# Side-chain edits in a minibinder against a DUF3467 protein

The target is a DUF3467 domain-containing protein from Bacteroidota, and the binder is a helical minibinder of 93 residues.

Target sequence: MRVIDSIPHPRFNIQIYSYNSKYTIKIELGQFEQHYKIGEMDVMGIDEVKAMITTEFLNNCLKRFVEMREDWRKAFEGKNTKTIND

Starting binder sequence: GPLSGEQRREYRAAIARVSREADRAVARQLDAAEAPPRLARRVRRRARDVMRFEGRELLRKGSDRFPEELGEAYSMVLADALFDILDYKAANQ

This is the structural model for those sequences.
């Protein structure tokens, strides 16, 4: 797996990998990541992949990160609740 | 496409208004969360940086969907601030 490009952004770490005839887009915020894969034959190169990463797409990613953050907090608190109820 | 001089001025004014609204909304979130001053300053700075970046991109692109994309930028800034607040609370629970 090889990083072949990145997309500068003030908040997200966005890297693009090429592996096994697929592009993988990794979007990272804090301890959470989202991965999106697309076949290299399904696009006209890396520039078309980068064009898909719009503000609207990233905003939707951020909404998911907010949900992930909260879900993970609840899971962690659930661990403490079970400990207390023992 | 390229923006006319008048369109560019109108877009900059709209971005400035939305940026001020976003900053105020972020401040309200931070107050409601009782965020410590250092966290509040950091979150507001990051939010302003994101809004500034998005505003520059809107002007560069000259998008036919300017109102919608400006709304997406606003939504993003608020969600970003919420993420930071929740991240802080999780670490300090």

## The site

On the target, a loop from Pro8 to Phe12 presents His9, Pro10 and the positively charged Arg11. Beside it, a helical surface runs from polar Thr55, Glu56 and Asn59, through hydrophobic Leu58, Leu62, Phe65 and Val66, to charged Arg69, Glu70 and Arg73. The strand residues Leu29 and Phe32 extend the hydrophobic patch.

In the starting design, the binder's helix 3 lies along the helical surface, while helix 2 mainly meets the loop. All structures and binding effects described here come from computation rather than measurement. Each step edits the template, meaning the best design so far, and is compared with it.

## Step 1: L86H

With L86H in helix 3, predicted affinity falls sharply. The binder's Leu86 rests against target Arg69, whose side chain has a hydrocarbon stem beneath its charged tip. A polar ring may suit that surface less well, but the variant cannot be placed reliably enough to tell. Leu86 stays.

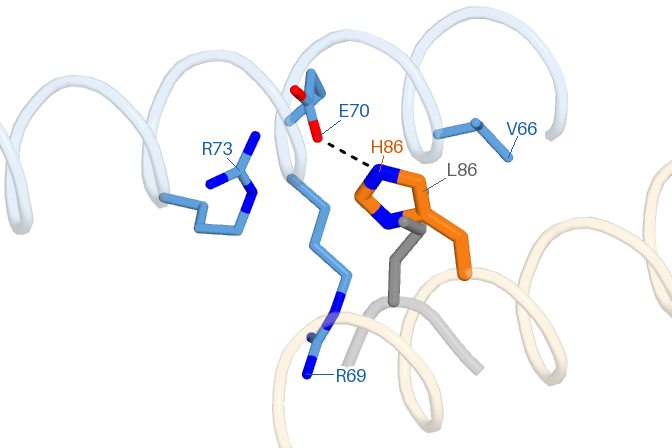
L86H beside target Val66, Arg69, Glu70 and Arg73, with the old side chain gray, the new one orange and target residues blue. Here and below, any dashes link polar atoms that lie close in one sampled model; only those that persist from model to model count as bonds in the text.

## Step 2: A90Q

A90Q, one turn further along, is predicted to weaken binding. The binder's Ala90 only grazes target Arg69 and Arg73. Glutamine's extra length may be hard to accommodate there, although the variant's binding geometry is too uncertain to show this. The template keeps alanine.

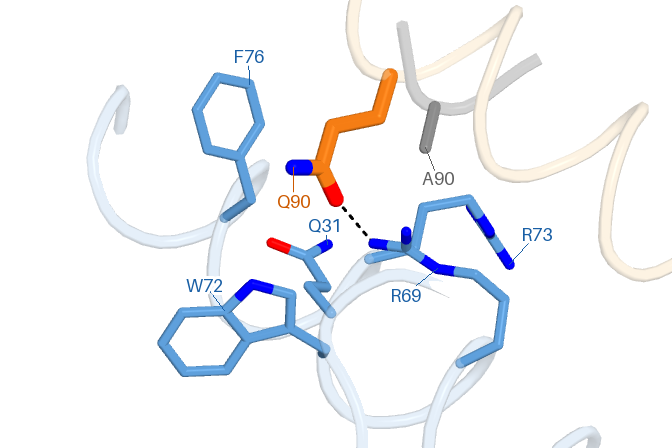
A90Q with target Arg69, Trp72 and Arg73 among its neighbours.

## Step 3: M76F

The modelled interaction gets weaker with M76F. Met76, in the binder's helix 3, lies against target Leu58 and Asn59 and has a backbone hydrogen bond with the latter. Phenylalanine is also hydrophobic, but a rigid ring probably adapts less readily than a flexible chain. No dependable structure emerges for the variant, and the edit is dropped.

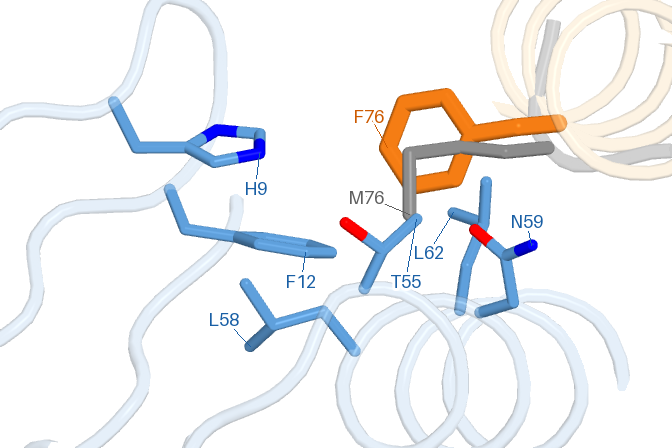
M76F among target Phe12, Leu58, Asn59 and Leu62.

## Step 4: M76Q

M76Q is expected to hurt binding badly. Glutamine has roughly methionine's length and flexibility, but ends in a polar amide. The variant's position on the target is unresolved, so it is only an inference that the surface around target Leu58 needs a nonpolar partner. Met76 remains.

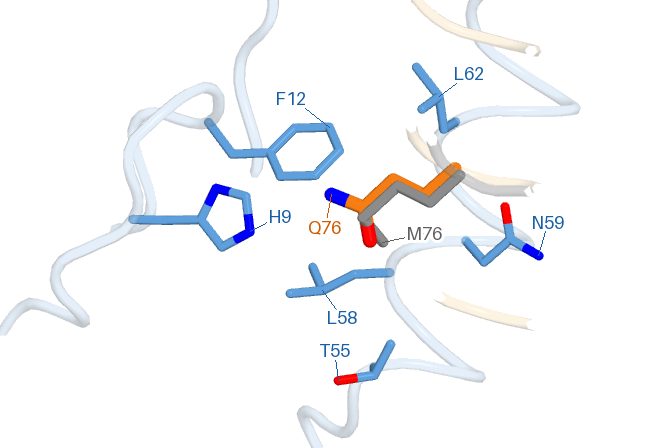
M76Q laid onto the template's pose, near target Phe12, Leu58, Asn59 and Leu62.

## Step 5: E72H

Predicted affinity rises greatly with E72H. In helix 3, the binder's Glu72 hydrogen-bonds to target Asn59, but also presses against target Glu56, bringing negative charges together. His72 gives up that hydrogen bond and settles against Thr55 and Glu56.

Relief of repulsion is the likely benefit, since histidine is mostly neutral and can take on a positive charge. The gain comes even though the binder's Glu69 now sits near target Glu56. E72H joins the template.

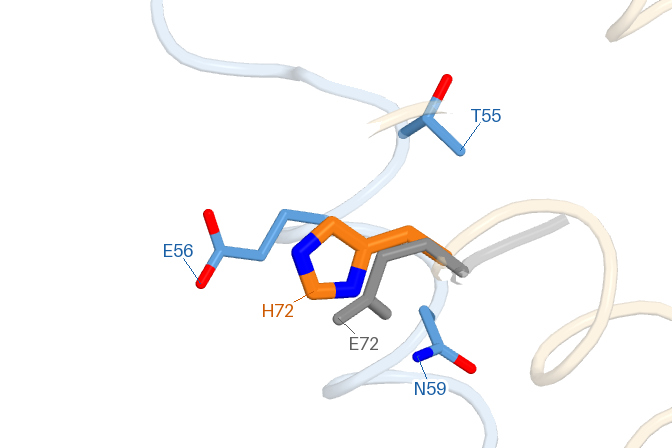
E72H alongside target Thr55, Glu56 and Asn59.

## Step 6: F53H

F53H, in helix 2, makes the modelled interaction much weaker. The binder's Phe53 covers His9 and Pro10 in the target loop, and such rings are common partners for an aromatic face. Histidine is aromatic too, but its smaller size and greater polarity may make it a poorer cover. Its contacts cannot be assigned with confidence, and Phe53 is retained.

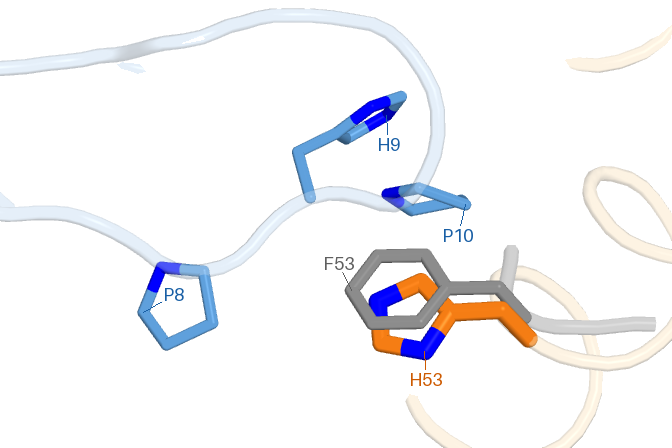
F53H laid onto the template's pose beside target Pro8, His9 and Pro10.

## Step 7: A79G

A79G is predicted to strengthen binding. The binder's Ala79 sits against target Leu62, whereas Gly79 only brushes Leu62 and Val66. Meanwhile the binder's Met76 gains contact with Leu62.

Glycine usually costs a helix some stability, so the result is worth a pause. One reading is that removing the methyl group from helix 3 makes room for the nearby methionine to fit more closely. A79G is carried forward with E72H.

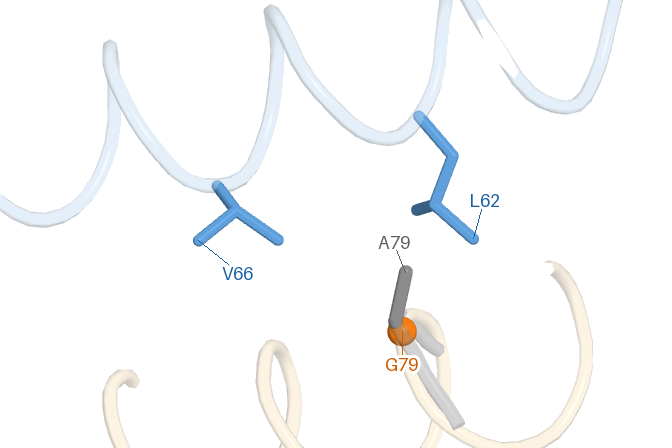
A79G facing target Leu62 and Val66.

## Step 8: F83A

F83A brings a steep fall in predicted affinity. From helix 3, the binder's Phe83 reaches target Leu29 and Phe32 in the strands and Phe65, Val66 and Arg69 on the helical surface. Alanine's methyl group presumably leaves much of this mostly hydrophobic pocket empty, though the variant has no trustworthy bound arrangement to inspect. The template is unchanged.

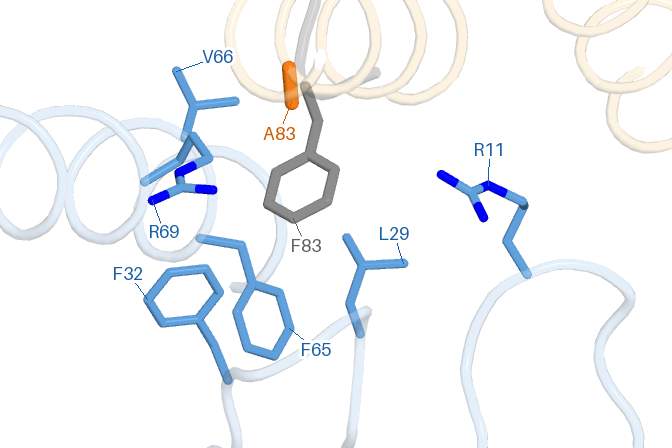
F83A laid onto the template's pose among target Leu29, Phe32, Phe65, Val66 and Arg69.

## Step 9: A90I

A90I is expected to hurt. In the current template, Ala90 rests on target Arg73. Ile90 touches Arg69 as well, but the binder's Asp87 loses its close packing with that arginine.

A new contact can therefore come at a neighbour's expense. Together with A90Q, this suggests that position 90 has little use for extra bulk, whether polar or hydrophobic. Ala90 stays.

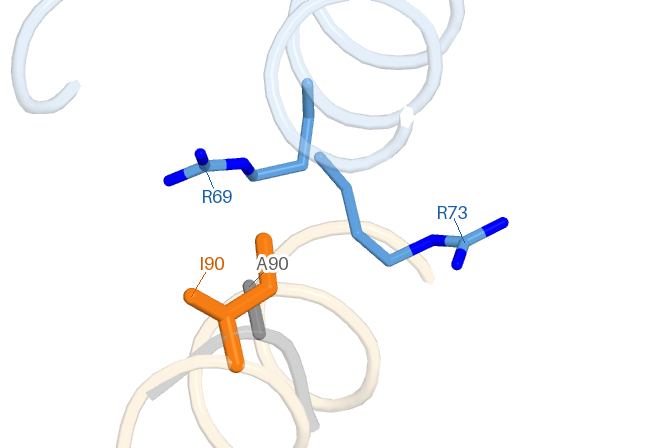
A90I next to target Arg69 and Arg73.

## Step 10: F83K

The modelled interaction gets far weaker with F83K. Lysine offers more length than alanine, but it would bring a positive charge to the hydrophobic pocket occupied by the binder's Phe83, close to target Arg69. Its actual placement is uncertain. Both edits at this position point to a need for nonpolar bulk, and phenylalanine is kept.

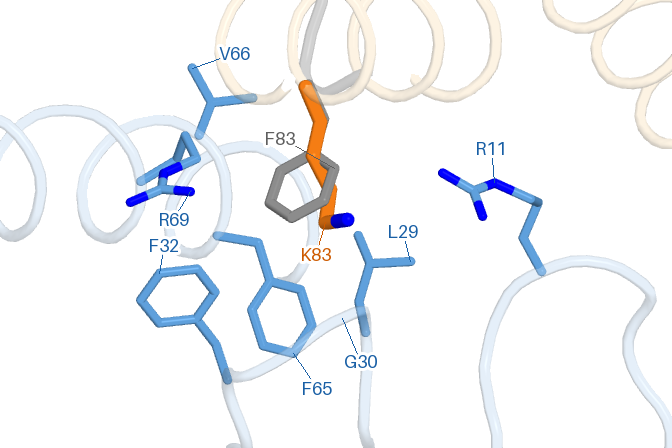
F83K laid onto the template's pose, with target Leu29, Phe32, Phe65 and Arg69 nearby.

## Step 11: D80S

D80S raises predicted affinity. Asp80, in the binder's helix 3, lies against target Arg11 and forms a salt bridge with it. Ser80 instead makes hydrogen bonds to Arg11, including one involving the backbone, and the binder's Glu54 picks up packing against target Thr55.

A salt bridge is not automatically the best option, because charged groups pay to shed their water. A small hydroxyl may hold the arginine at lower cost and with less crowding. D80S enters the template alongside E72H and A79G.

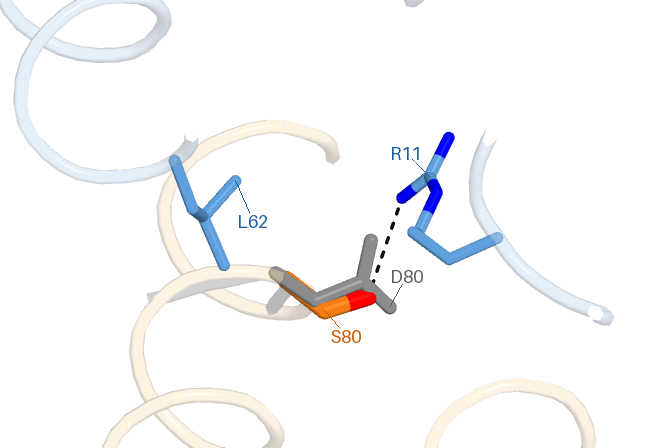
D80S near target Arg11 and Leu62.

## Step 12: F53M

F53M is predicted to weaken binding greatly. The binder's Met53 meets target His9 and Pro10 just as Phe53 does, so the contacts alone do not explain the loss. Histidine keeps a ring and methionine keeps hydrophobicity, yet both fare poorly, which suggests that the loop favors the two properties together. Phe53 stays.

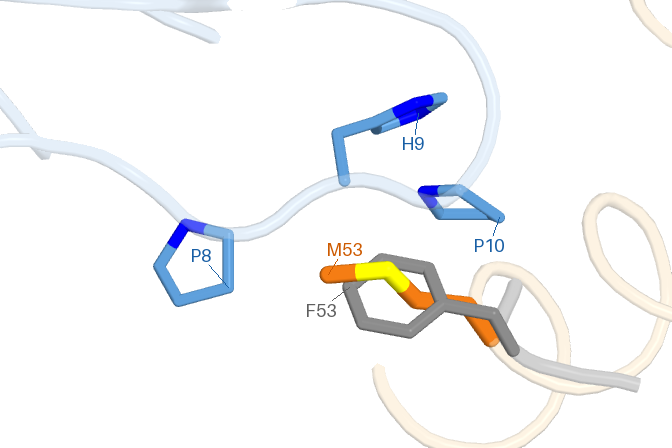
F53M against target Pro8, His9 and Pro10.

## Step 13: D87E

Predicted affinity is essentially unchanged by D87E. Either acid at this helix 3 position lies against target Arg69 and forms a salt bridge with it. Elsewhere, the binder's Leu86 gains contact with Arg69 while its Ala90 loses contact with target Arg73, shifts that may offset each other. With no clear advantage to the longer side chain, the template retains Asp87.

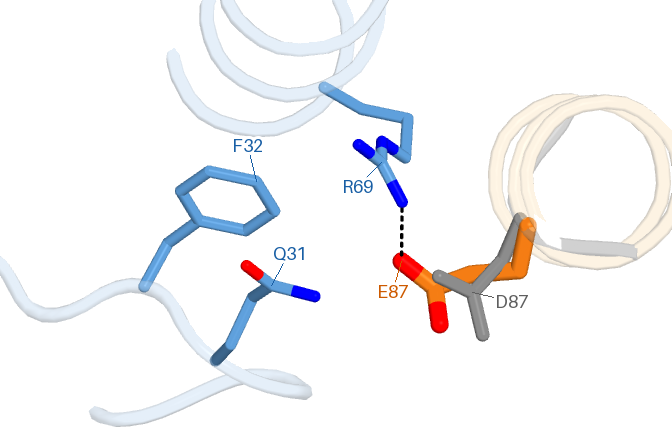
D87E with target Gln31, Phe32 and Arg69.

## Step 14: M76Q

On the E72H/A79G/D80S template, M76Q lowers predicted affinity. The binder's Met76 now nestles among target Phe12, Thr55, Leu58, Asn59 and Leu62. Gln76 keeps the backbone hydrogen bond with Asn59, but trades the packing for hydrogen bonds to His9 and Asn59.

The binder's His72 also gains a backbone hydrogen bond with target Asn59, while its Glu54 loses a hydrogen bond to target His9. The new polar contacts apparently fail to repay the lost hydrophobic fit, and the edit is set aside.

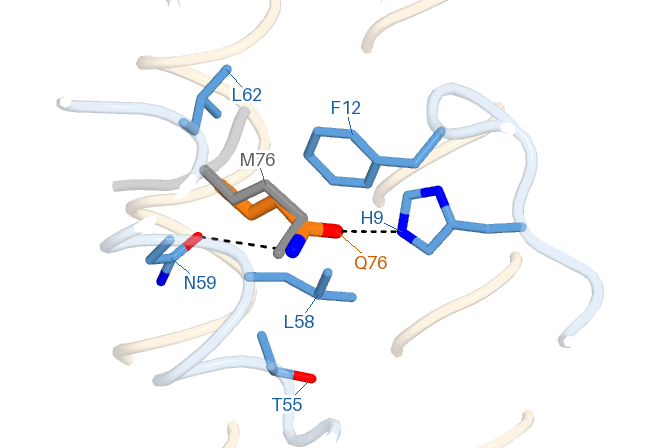
M76Q surrounded by target His9, Phe12, Thr55, Leu58, Asn59 and Leu62.

## Step 15: M76F

M76F on the same template weakens the modelled interaction. Phe76 keeps most of methionine's partners and reaches target His9 and Arg11, but leaves Thr55. The binder's Val50 gains contact with target Pro10, while its Glu54 loses hydrogen bonds to target His9 and Thr55, along with its packing against Thr55.

The ring seems to fit only by disturbing how helix 2 meets the target. Met76 is kept.

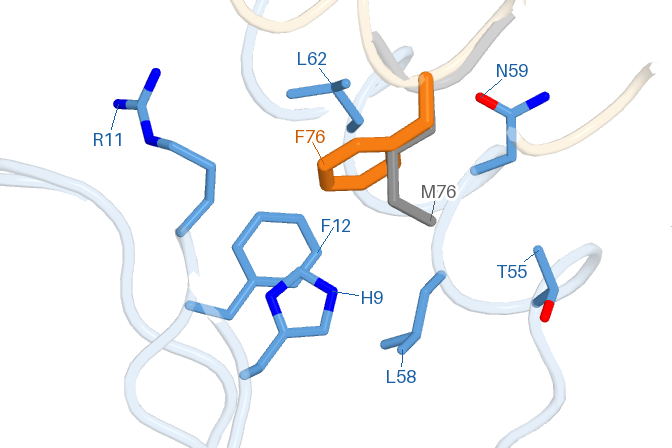
M76F amid target His9, Arg11, Phe12, Thr55, Leu58 and Leu62.

## Step 16: S80Q

S80Q is expected to hurt binding. The binder's Gln80 still hydrogen-bonds to target Arg11 and now leans against it, but the backbone hydrogen bond seen with serine disappears. Also lost are the bond from binder Glu54 to target His9 and the contact between binder Met76 and target Leu62.

Serine outperforms both aspartate and glutamine, so its small size probably matters. It remains in the template.

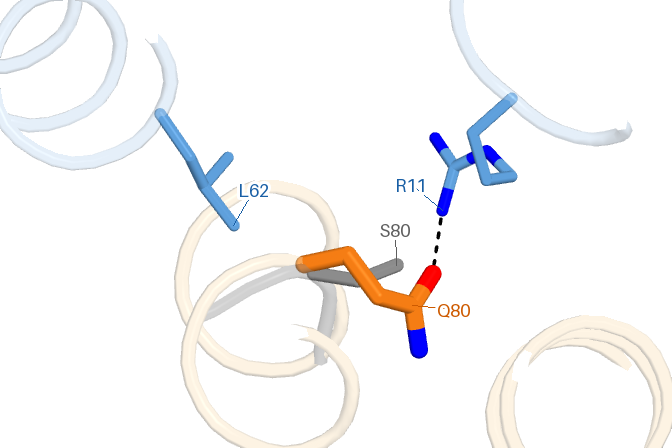
S80Q beside target Arg11 and Leu62.

## Step 17: D84Y

With D84Y, predicted affinity falls steeply. Asp84, in the binder's helix 3, forms a salt bridge with target Arg11, which Tyr84 replaces with a hydrogen bond and packing. Binder Glu54 again loses its bond to target His9, and binder Met76 its contact with target Leu62.

With serine at position 80, Asp84 supplies the remaining salt bridge to Arg11. Both the loss of that charge and the added bulk may contribute to the result. The edit is not kept.

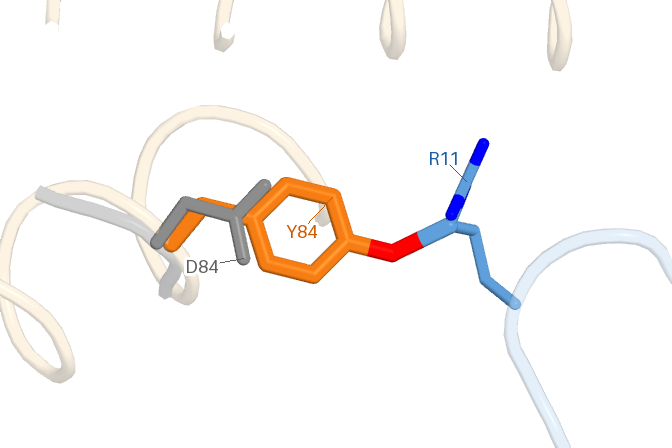
D84Y next to target Arg11.

## The resulting design: E72H/A79G/D80S

The best design of the series carries E72H/A79G/D80S. It is predicted to bind far more strongly than the starting design, and its interface is modelled with confidence.

Final binder sequence: GPLSGEQRREYRAAIARVSREADRAVARQLDAAEAPPRLARRVRRRARDVMRFEGRELLRKGSDRFPEELGHAYSMVLGSALFDILDYKAANQ

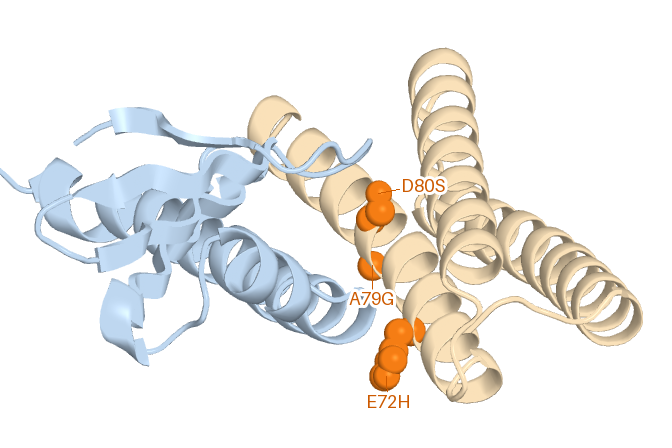
The whole final complex, with the target pale blue, the binder pale orange and the E72H/A79G/D80S positions shown as orange spheres.

## What this target wants from a binder

The predictions favor hydrophobic anchors of particular shapes. The binder's Phe83 fills the pocket formed by target Leu29, Phe32, Phe65 and Val66. Its Phe53 lays a nonpolar ring on target His9 and Pro10, and its flexible Met76 fits among target Phe12, Leu58 and Leu62. Every replacement tried at these positions lowers predicted affinity, including the hydrophobic ones. Leucine is likewise preferred to histidine at binder position 86.

Charge is favored in specific places: aspartate at binder position 84 for target Arg11, and either acid at 87 for target Arg69. At binder position 72, facing target Glu56, histidine is much preferred to glutamate. Small residues do best at the other positions tried, with glycine at 79, serine at 80 and alanine at 90.

The predictions argue against an acid at position 72, against polar or shortened side chains at the anchors, and against added bulk that gains a local contact while costing neighbouring residues theirs.